Biochemist: The target is a MOSC domain-containing protein from Mesangiospermae: MGGGASTTPTPSAKVSAIFIYPIKSCRGISVSHAPLIHTGFRWDRQWMVVNPHGRMYTQRVEPKLALVEVELPSEAFLENWEPTQESYMVVKAPGMQALKVCLSKQEQEVADAVTVWEWTGSAWDEGAEASQWFSDYLGKSCQLVRFNSASEVRKVDPDYVKGQHDTLFTDGYPFLLASQESLNALNEHLKEPISINRFRPNILVEGCEPFSEDIWTEIKISKFSFFGVKLCYRCKMPTINQGTGIAGPEPNEILMKTRSGEIIRPNDKNKKRVYFGQYMTWNWTEFSAERSGKIIEVGGPVYVLRKVSSSAEAAA

The starting minibinder is: QNYDEDDLAFIIEYLGYKGDSTEELVELAKNAPSEEQKAIIIELTAYFADQYNPDKQPEIIAKLKSV

Computed backbone of the complex, before any changes:
Amino acid sequence: MGGGASTTPTPSAKVSAIFIYPIKSCRGISVSHAPLIHTGFRWDRQWMVVNPHGRMYTQRVEPKLALVEVELPSEAFLENWEPTQESYMVVKAPGMQALKVCLSKQEQEVADAVTVWEWTGSAWDEGAEASQWFSDYLGKSCQLVRFNSASEVRKVDPDYVKGQHDTLFTDGYPFLLASQESLNALNEHLKEPISINRFRPNILVEGCEPFSEDIWTEIKISKFSFFGVKLCYRCKMPTINQGTGIAGPEPNEILMKTRSGEIIRPNDKNKKRVYFGQYMTWNWTEFSAERSGKIIEVGGPVYVLRKVSSSAEAAA
Amino acid sequence: QNYDEDDLAFIIEYLGYKGDSTEELVELAKNAPSEEQKAIIIELTAYFADQYNPDKQPEIIAKLKSV
């Protein structure tokens, strides 16, 4: 018998894309690598657009937010990079001149109370130029605000996690993970194939069976554990074409036929809810003393360490 | 309460998102300051109940129309 076989474990999948969404409900940035912080990927959902009473706008209420493009300096995705006074987030939208928002923290006005879902807290007002820009774009008075990490904490729902886990202006969880195979399986049923951007994941993986991410309770990417904590119940936001801002019936009609609670969670009372993707947290406390090495990359192997038996057994 | 339409949309979407908010929605409709605001509450509830609570949407809408 010739030749020794490799003893290196075979990964269950690999990271095929990473997305960061600096402004809630606005277009994401595809990156080749992303630094991890205790709230998720650095820069993810750090900003949001609010009405005059501090309440968030979403694509469901303002679909035009899907057309807002956001750019960060390429250095923003390196570990330990710190912005200077000349480091900008650039915001673009149809019919608008570009807006520049200074990334470095400065003494700014505090918006006393901004609200995203269950959470209300203070935020930093990004100022009159940003407020005017978004107000002109949406045709109504609004502000751009930044999460006030110096004074505020937003916790992930403790019913779904153990220990301390924090988030920002997200839908309540630091990461959404989906697989290319889940998207491919959905696209086989659609009149026109759709992009993964309809689901706005942070991590896209490939090389697994469709919908395997439903049952992953612990995966390893690089040296980090990510924990699957809740199936992502999908509203009708995936029906909004991210290139046009126009809603249609798909993919939610097909999700109802293939991914409803009636089908994948037959003992759940929520028969008509539909699910695509898995919310995740990560083991950030084990790395809180480390100054570097907290990054994941496209192409990185994914190892599945723990599973439940079916989507019906996953938390939702 | 005399909410503008954007605030009503936020409130009603959040009530749909958190689930099991029928009593809060009924109370919102009962306390609407005008028939116009009540109609807006019903329309927004129909929209968001279909998105967040599709199993309960017919029951919720029926209750709102009866107040």

Structural biologist: All structures and outcomes here are computed, and none has been measured.

Biochemist: The first trial is D7N with Y14N. How does it fare?

Structural biologist: It ranks lower than the start. In the binder's first helix, Asp7 hydrogen-bonds to the target's Asn51 and His53 and forms a salt bridge with Arg55, while Tyr14 rests against the target's Trp117 and Glu118. The variant has no reliable placement, but losing either the charge or the ring could plausibly hurt.

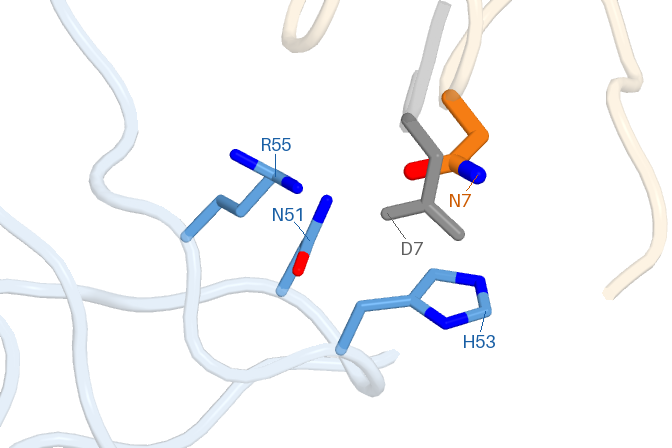
D7N beside target Asn51, His53 and Arg55, with the old side chain gray, the new one orange and target residues blue. Dashes in these pictures mark polar contacts in a single prediction; only those that persist from model to model count as bonds in the text.

Biochemist: What about Y47H, F48W and D55G?

Structural biologist: Together they are predicted to impair binding. Tyr47 and Phe48, in helix 3, only graze the target's Arg60 and Val61. Asp55, in helix 4, hydrogen-bonds to the backbone of target Lys271 and Lys272. Glycine has no side chain for that and may loosen the helix, though the new binding mode is uncertain.

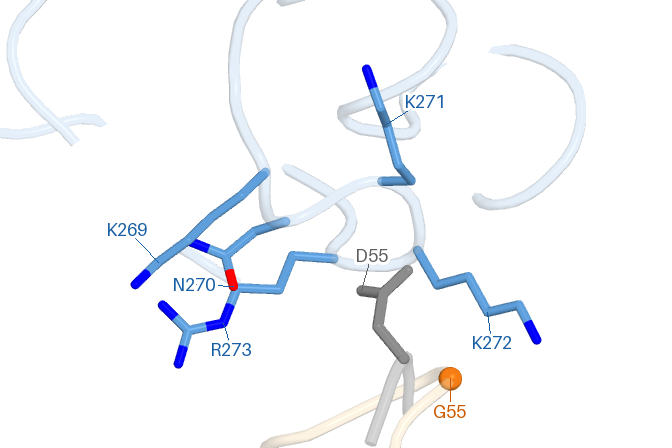
D55G, overlaid on the earlier pose, near target Lys271 and Lys272.

Biochemist: And Y14K with E35A?

Structural biologist: That is a much poorer predicted binder, with no dependable pose. Glu35 in helix 3 has no lasting target contact, so I suspect position 14, where flexible, charged lysine replaces a ring lying against the target's Trp117.

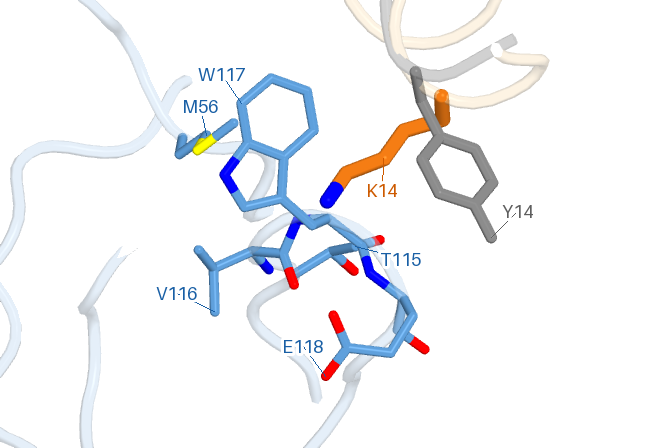
Y14K, overlaid on the earlier pose, near target Trp117 and Glu118.

Biochemist: What do D4S and D7S do?

Structural biologist: The variant ranks far lower and cannot be placed confidently. The binder's Asp4, in a loop, only brushes the target's His53. Serine at 7 is short and neutral, so the salt bridge to target Arg55 is again a likely loss.

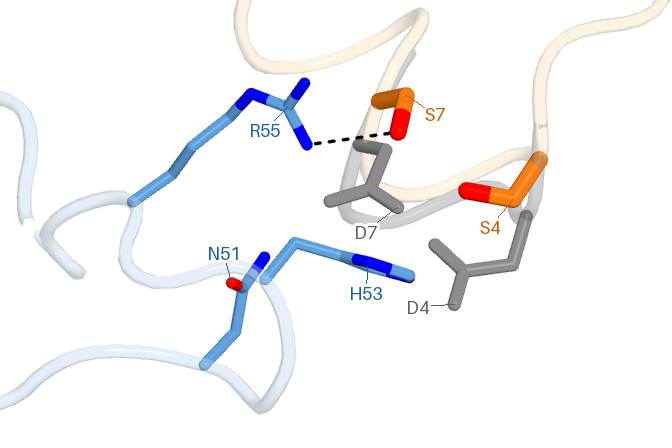
D7S and D4S with target Asn51, His53 and Arg55.

Biochemist: How about Y14F and Q51M?

Structural biologist: This pair outperforms the start in silico and becomes the best design so far. Phe14 keeps the packing on target Trp117 and Glu118, so the hydroxyl seems dispensable. In helix 3, Gln51 touched the target's Lys236; Met51 also reaches Arg60 and Cys235, perhaps because its nonpolar chain suits cysteine and the hydrocarbon stems of these basic residues. The binder's Glu13 also gains a hydrogen bond to target Thr58, and Phe48 settles against target Val61. Neither change can be credited alone.

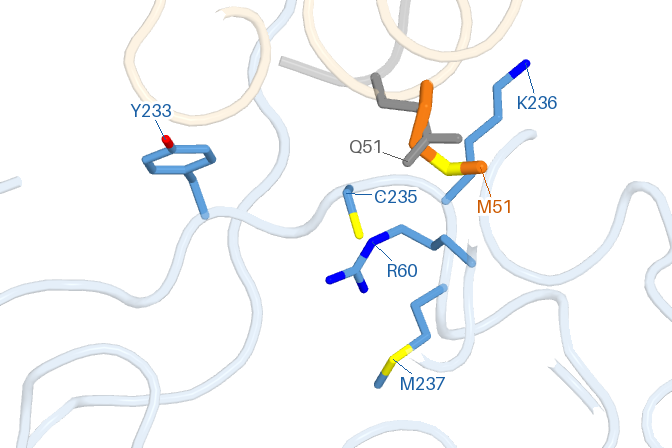
Q51M with target Arg60, Cys235 and Lys236.

Biochemist: On that design, what happens with F48L and Y52W?

Structural biologist: It underperforms badly in silico, leaving the binding mode unresolved. Phe48 lay against the target's Val61, while Tyr52, also in helix 3, hydrogen-bonded to target Arg60 and touched Cys235. Tryptophan is bulkier and lacks the hydroxyl, which may matter.

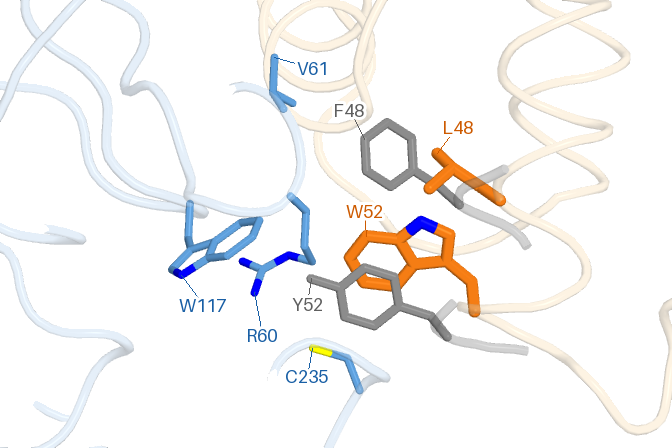
Y52W and F48L, overlaid on the earlier pose, near target Arg60, Val61 and Cys235.

Biochemist: And Y52W paired with I40L?

Structural biologist: It ranks lower than the best design so far. Position 40 in helix 3 has no steady target contact either way. Trp52 packs on the target's Tyr233 and Cys235 and makes a backbone hydrogen bond to Tyr233, but lets go of Arg60. The binder's Glu13 and Phe48 also lose their packing on target Thr58 and Val61. I infer that tyrosine fits better.

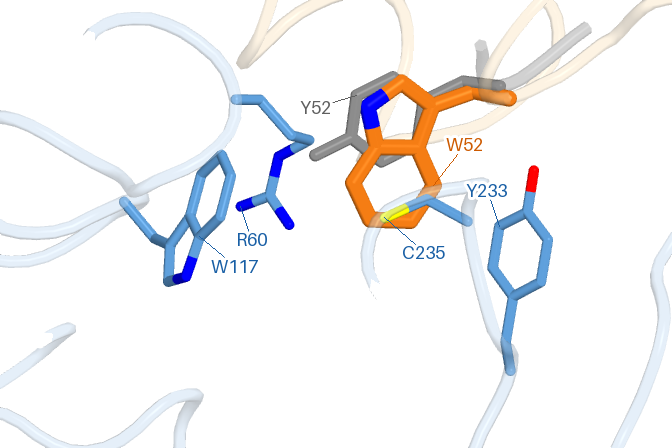
Y52W with target Arg60, Tyr233 and Cys235.

Biochemist: What comes of F14R and Y17L?

Structural biologist: They are predicted to be strongly deleterious, and no trustworthy pose emerges. Both helix 1 rings lay against the target's Trp117, and Tyr17 also hydrogen-bonded to the backbone of target Asp171. Arginine and leucine probably cover that flat indole less well.

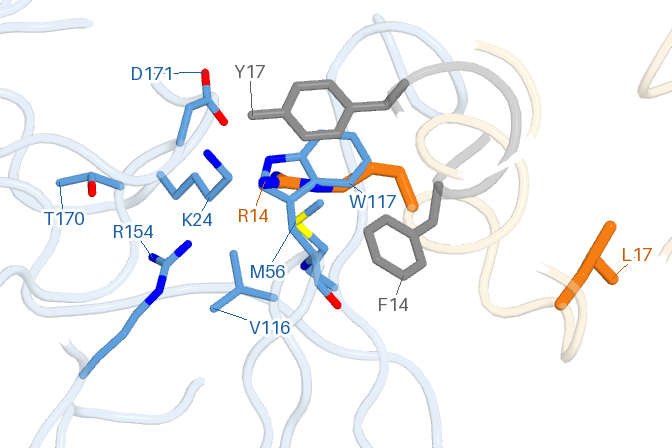
F14R and Y17L, overlaid on the earlier pose, near target Trp117 and Asp171.

Biochemist: Where do G16F, E43K and F48L leave us?

Structural biologist: With a better predicted binder, and all three are carried forward. Positions 16, in helix 1, and 43, in helix 3, make no steady target contact before or after. Leu48 only skims the target's Val61, where Phe48 packed, while the binder's Tyr47 now leans on target Arg60. The contacts don't really explain the gain, though leucine at 48 is evidently tolerable here.

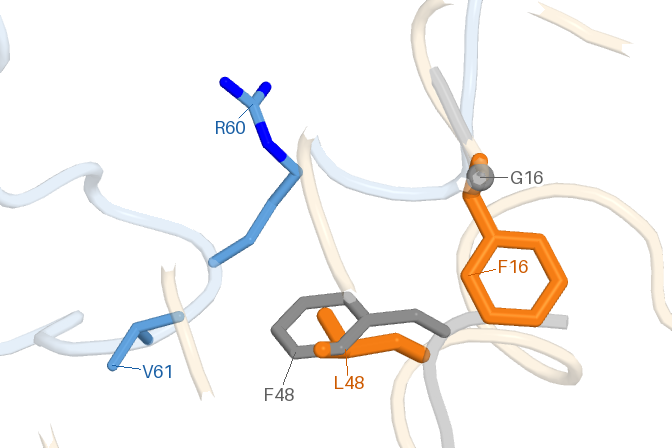
F48L and G16F with target Arg60 and Val61.

Biochemist: How do D6L and E13Y compare with that?

Structural biologist: They are predicted to impair binding severely, with no reliable pose. In helix 1, Asp6 hydrogen-bonded to the target's Tyr57 and formed a salt bridge with Lys140, despite the like charge of nearby Glu62. The binder's Glu13 paired with target Arg60 and hydrogen-bonded to Thr58. Neutral replacements cannot make those salt bridges, a likely cause.

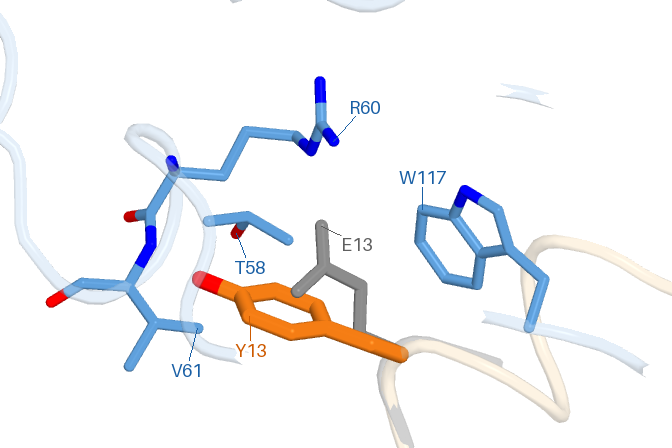
E13Y, overlaid on the earlier pose, near target Thr58 and Arg60.

Biochemist: What about F10Y, Y47R and L48V?

Structural biologist: That variant ranks far lower, and its placement is uncertain. Phe10 in helix 1 nestled against the target's Arg55, Met56 and Thr115, where a hydroxyl may be hard to accommodate. Tyr47 hydrogen-bonded to the backbone of target Arg60, whose charge could repel an arginine. Leu48 had little contact to lose. The three effects can't be separated.

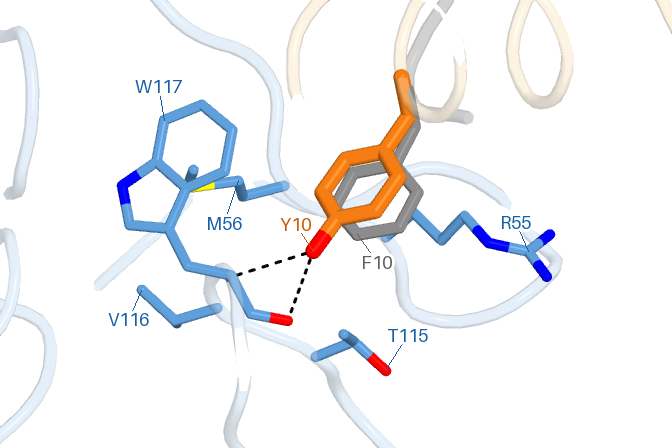
F10Y with target Arg55, Met56 and Thr115.

Biochemist: And D4T with Y17W?

Structural biologist: These are predicted to be beneficial, and both join the best design so far. Thr4 only brushes the target's His53, as aspartate did. Trp17 gives up the hydrogen bond to target Asp171 but stays against Trp117. Its broader ring may pack better, although no trial isolates it.

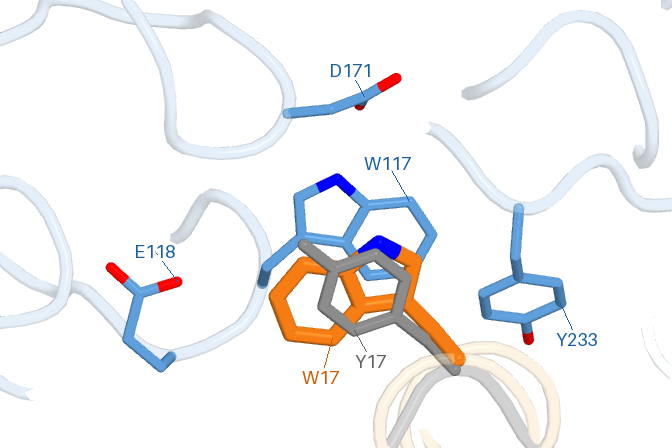
Y17W with target Trp117 and Asp171.

Biochemist: What is the effect of D6Y and W17V?

Structural biologist: A much poorer predicted binder. Tyr6 touches the target's Asn51, Met56, Tyr57 and Val61 and hydrogen-bonds to the backbone of Met56 and Thr58, but the salt bridge to Lys140 is gone. Val17 still meets target Trp117, with a much smaller side chain. The new contacts apparently don't make up for the lost charge, the lost ring or both.

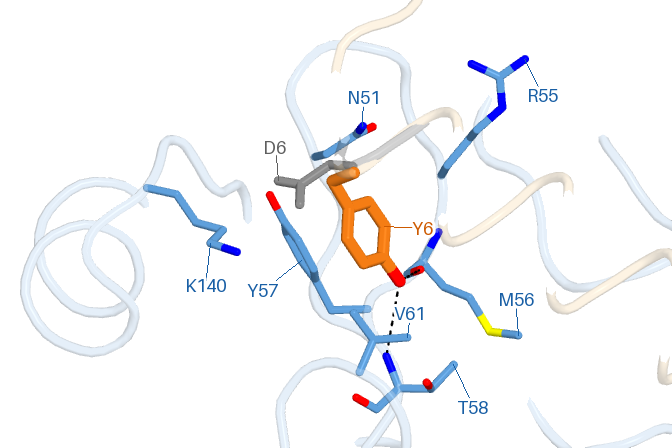
D6Y with target Met56, Tyr57, Thr58 and Lys140.

Biochemist: How do F14Y, W17Y and M51E fare?

Structural biologist: They underperform by a wide margin in silico, without a dependable pose. The tyrosines restore the starting residues beside target Trp117, so the novelty is Glu51. Met51 packed on the target's Arg60, Cys235 and Lys236, with a backbone hydrogen bond to Lys236. Despite those positive neighbours, the spot may prefer nonpolar packing, though the reversions could contribute too.

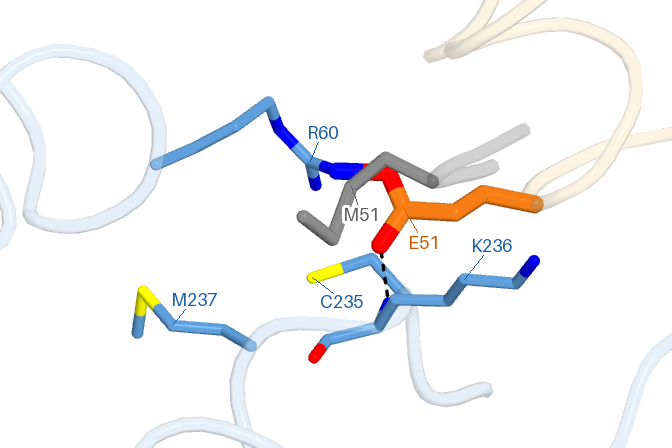
M51E with target Arg60, Cys235 and Lys236.

Biochemist: And F10W with M51V?

Structural biologist: The pair ranks lower. Trp10 touches the same target residues as Phe10: Arg55, Met56, Thr115 and Trp117. Val51 keeps the backbone hydrogen bond to target Lys236 but no longer packs against it, and neither does the binder's Pro54. Valine may be too short, though tryptophan's bulk could also matter.

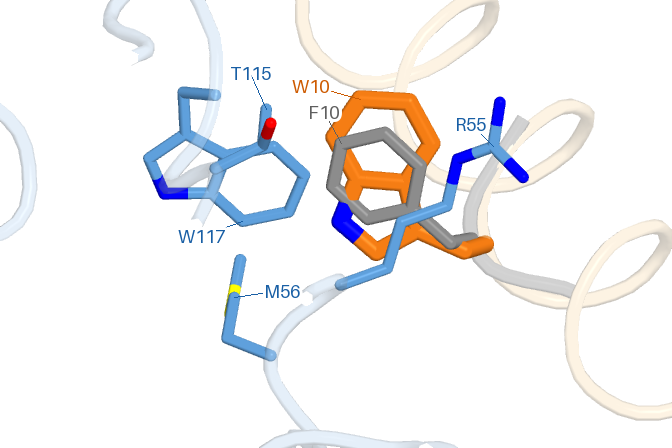
F10W with target Arg55, Met56, Thr115 and Trp117.

Biochemist: So which design is best overall?

Structural biologist: The one from trial 12, carrying D4T, Y14F, G16F, Y17W, E43K, F48L and Q51M. It ranks far higher than the start, and its interface is predicted with confidence.

Its sequence is: QNYTEDDLAFIIEFLFWKGDSTEELVELAKNAPSEEQKAIIIKLTAYLADMYNPDKQPEIIAKLKSV

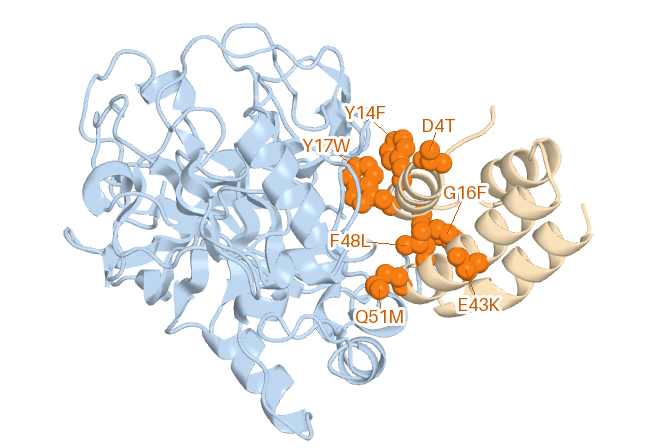
The whole final complex, with the target pale blue, the binder pale orange and side chains differing from the start as orange spheres.

Biochemist: What does this target want from a binder?

Structural biologist: In helix 1, the predictions favor acidic residues at 6, 7 and 13, facing the target's Lys140, Arg55 and Arg60, and aromatic Phe10, Phe14 and Trp17 around its Trp117. In helix 3, they favor long, nonpolar Met51 against target Arg60, Cys235 and Lys236, with Tyr47 and Tyr52 hydrogen-bonding to Arg60. The binder's Asp50 pairs with target Lys236, though it was never varied, and Asp55 rests on target Lys272.

Since changes always came in groups, the warnings are inferences. The predictions argue against neutralizing the helix 1 acids, replacing the rings at 14 and 17 with small or charged side chains, enlarging Phe10 or Tyr52, and putting a short or acidic residue at 51.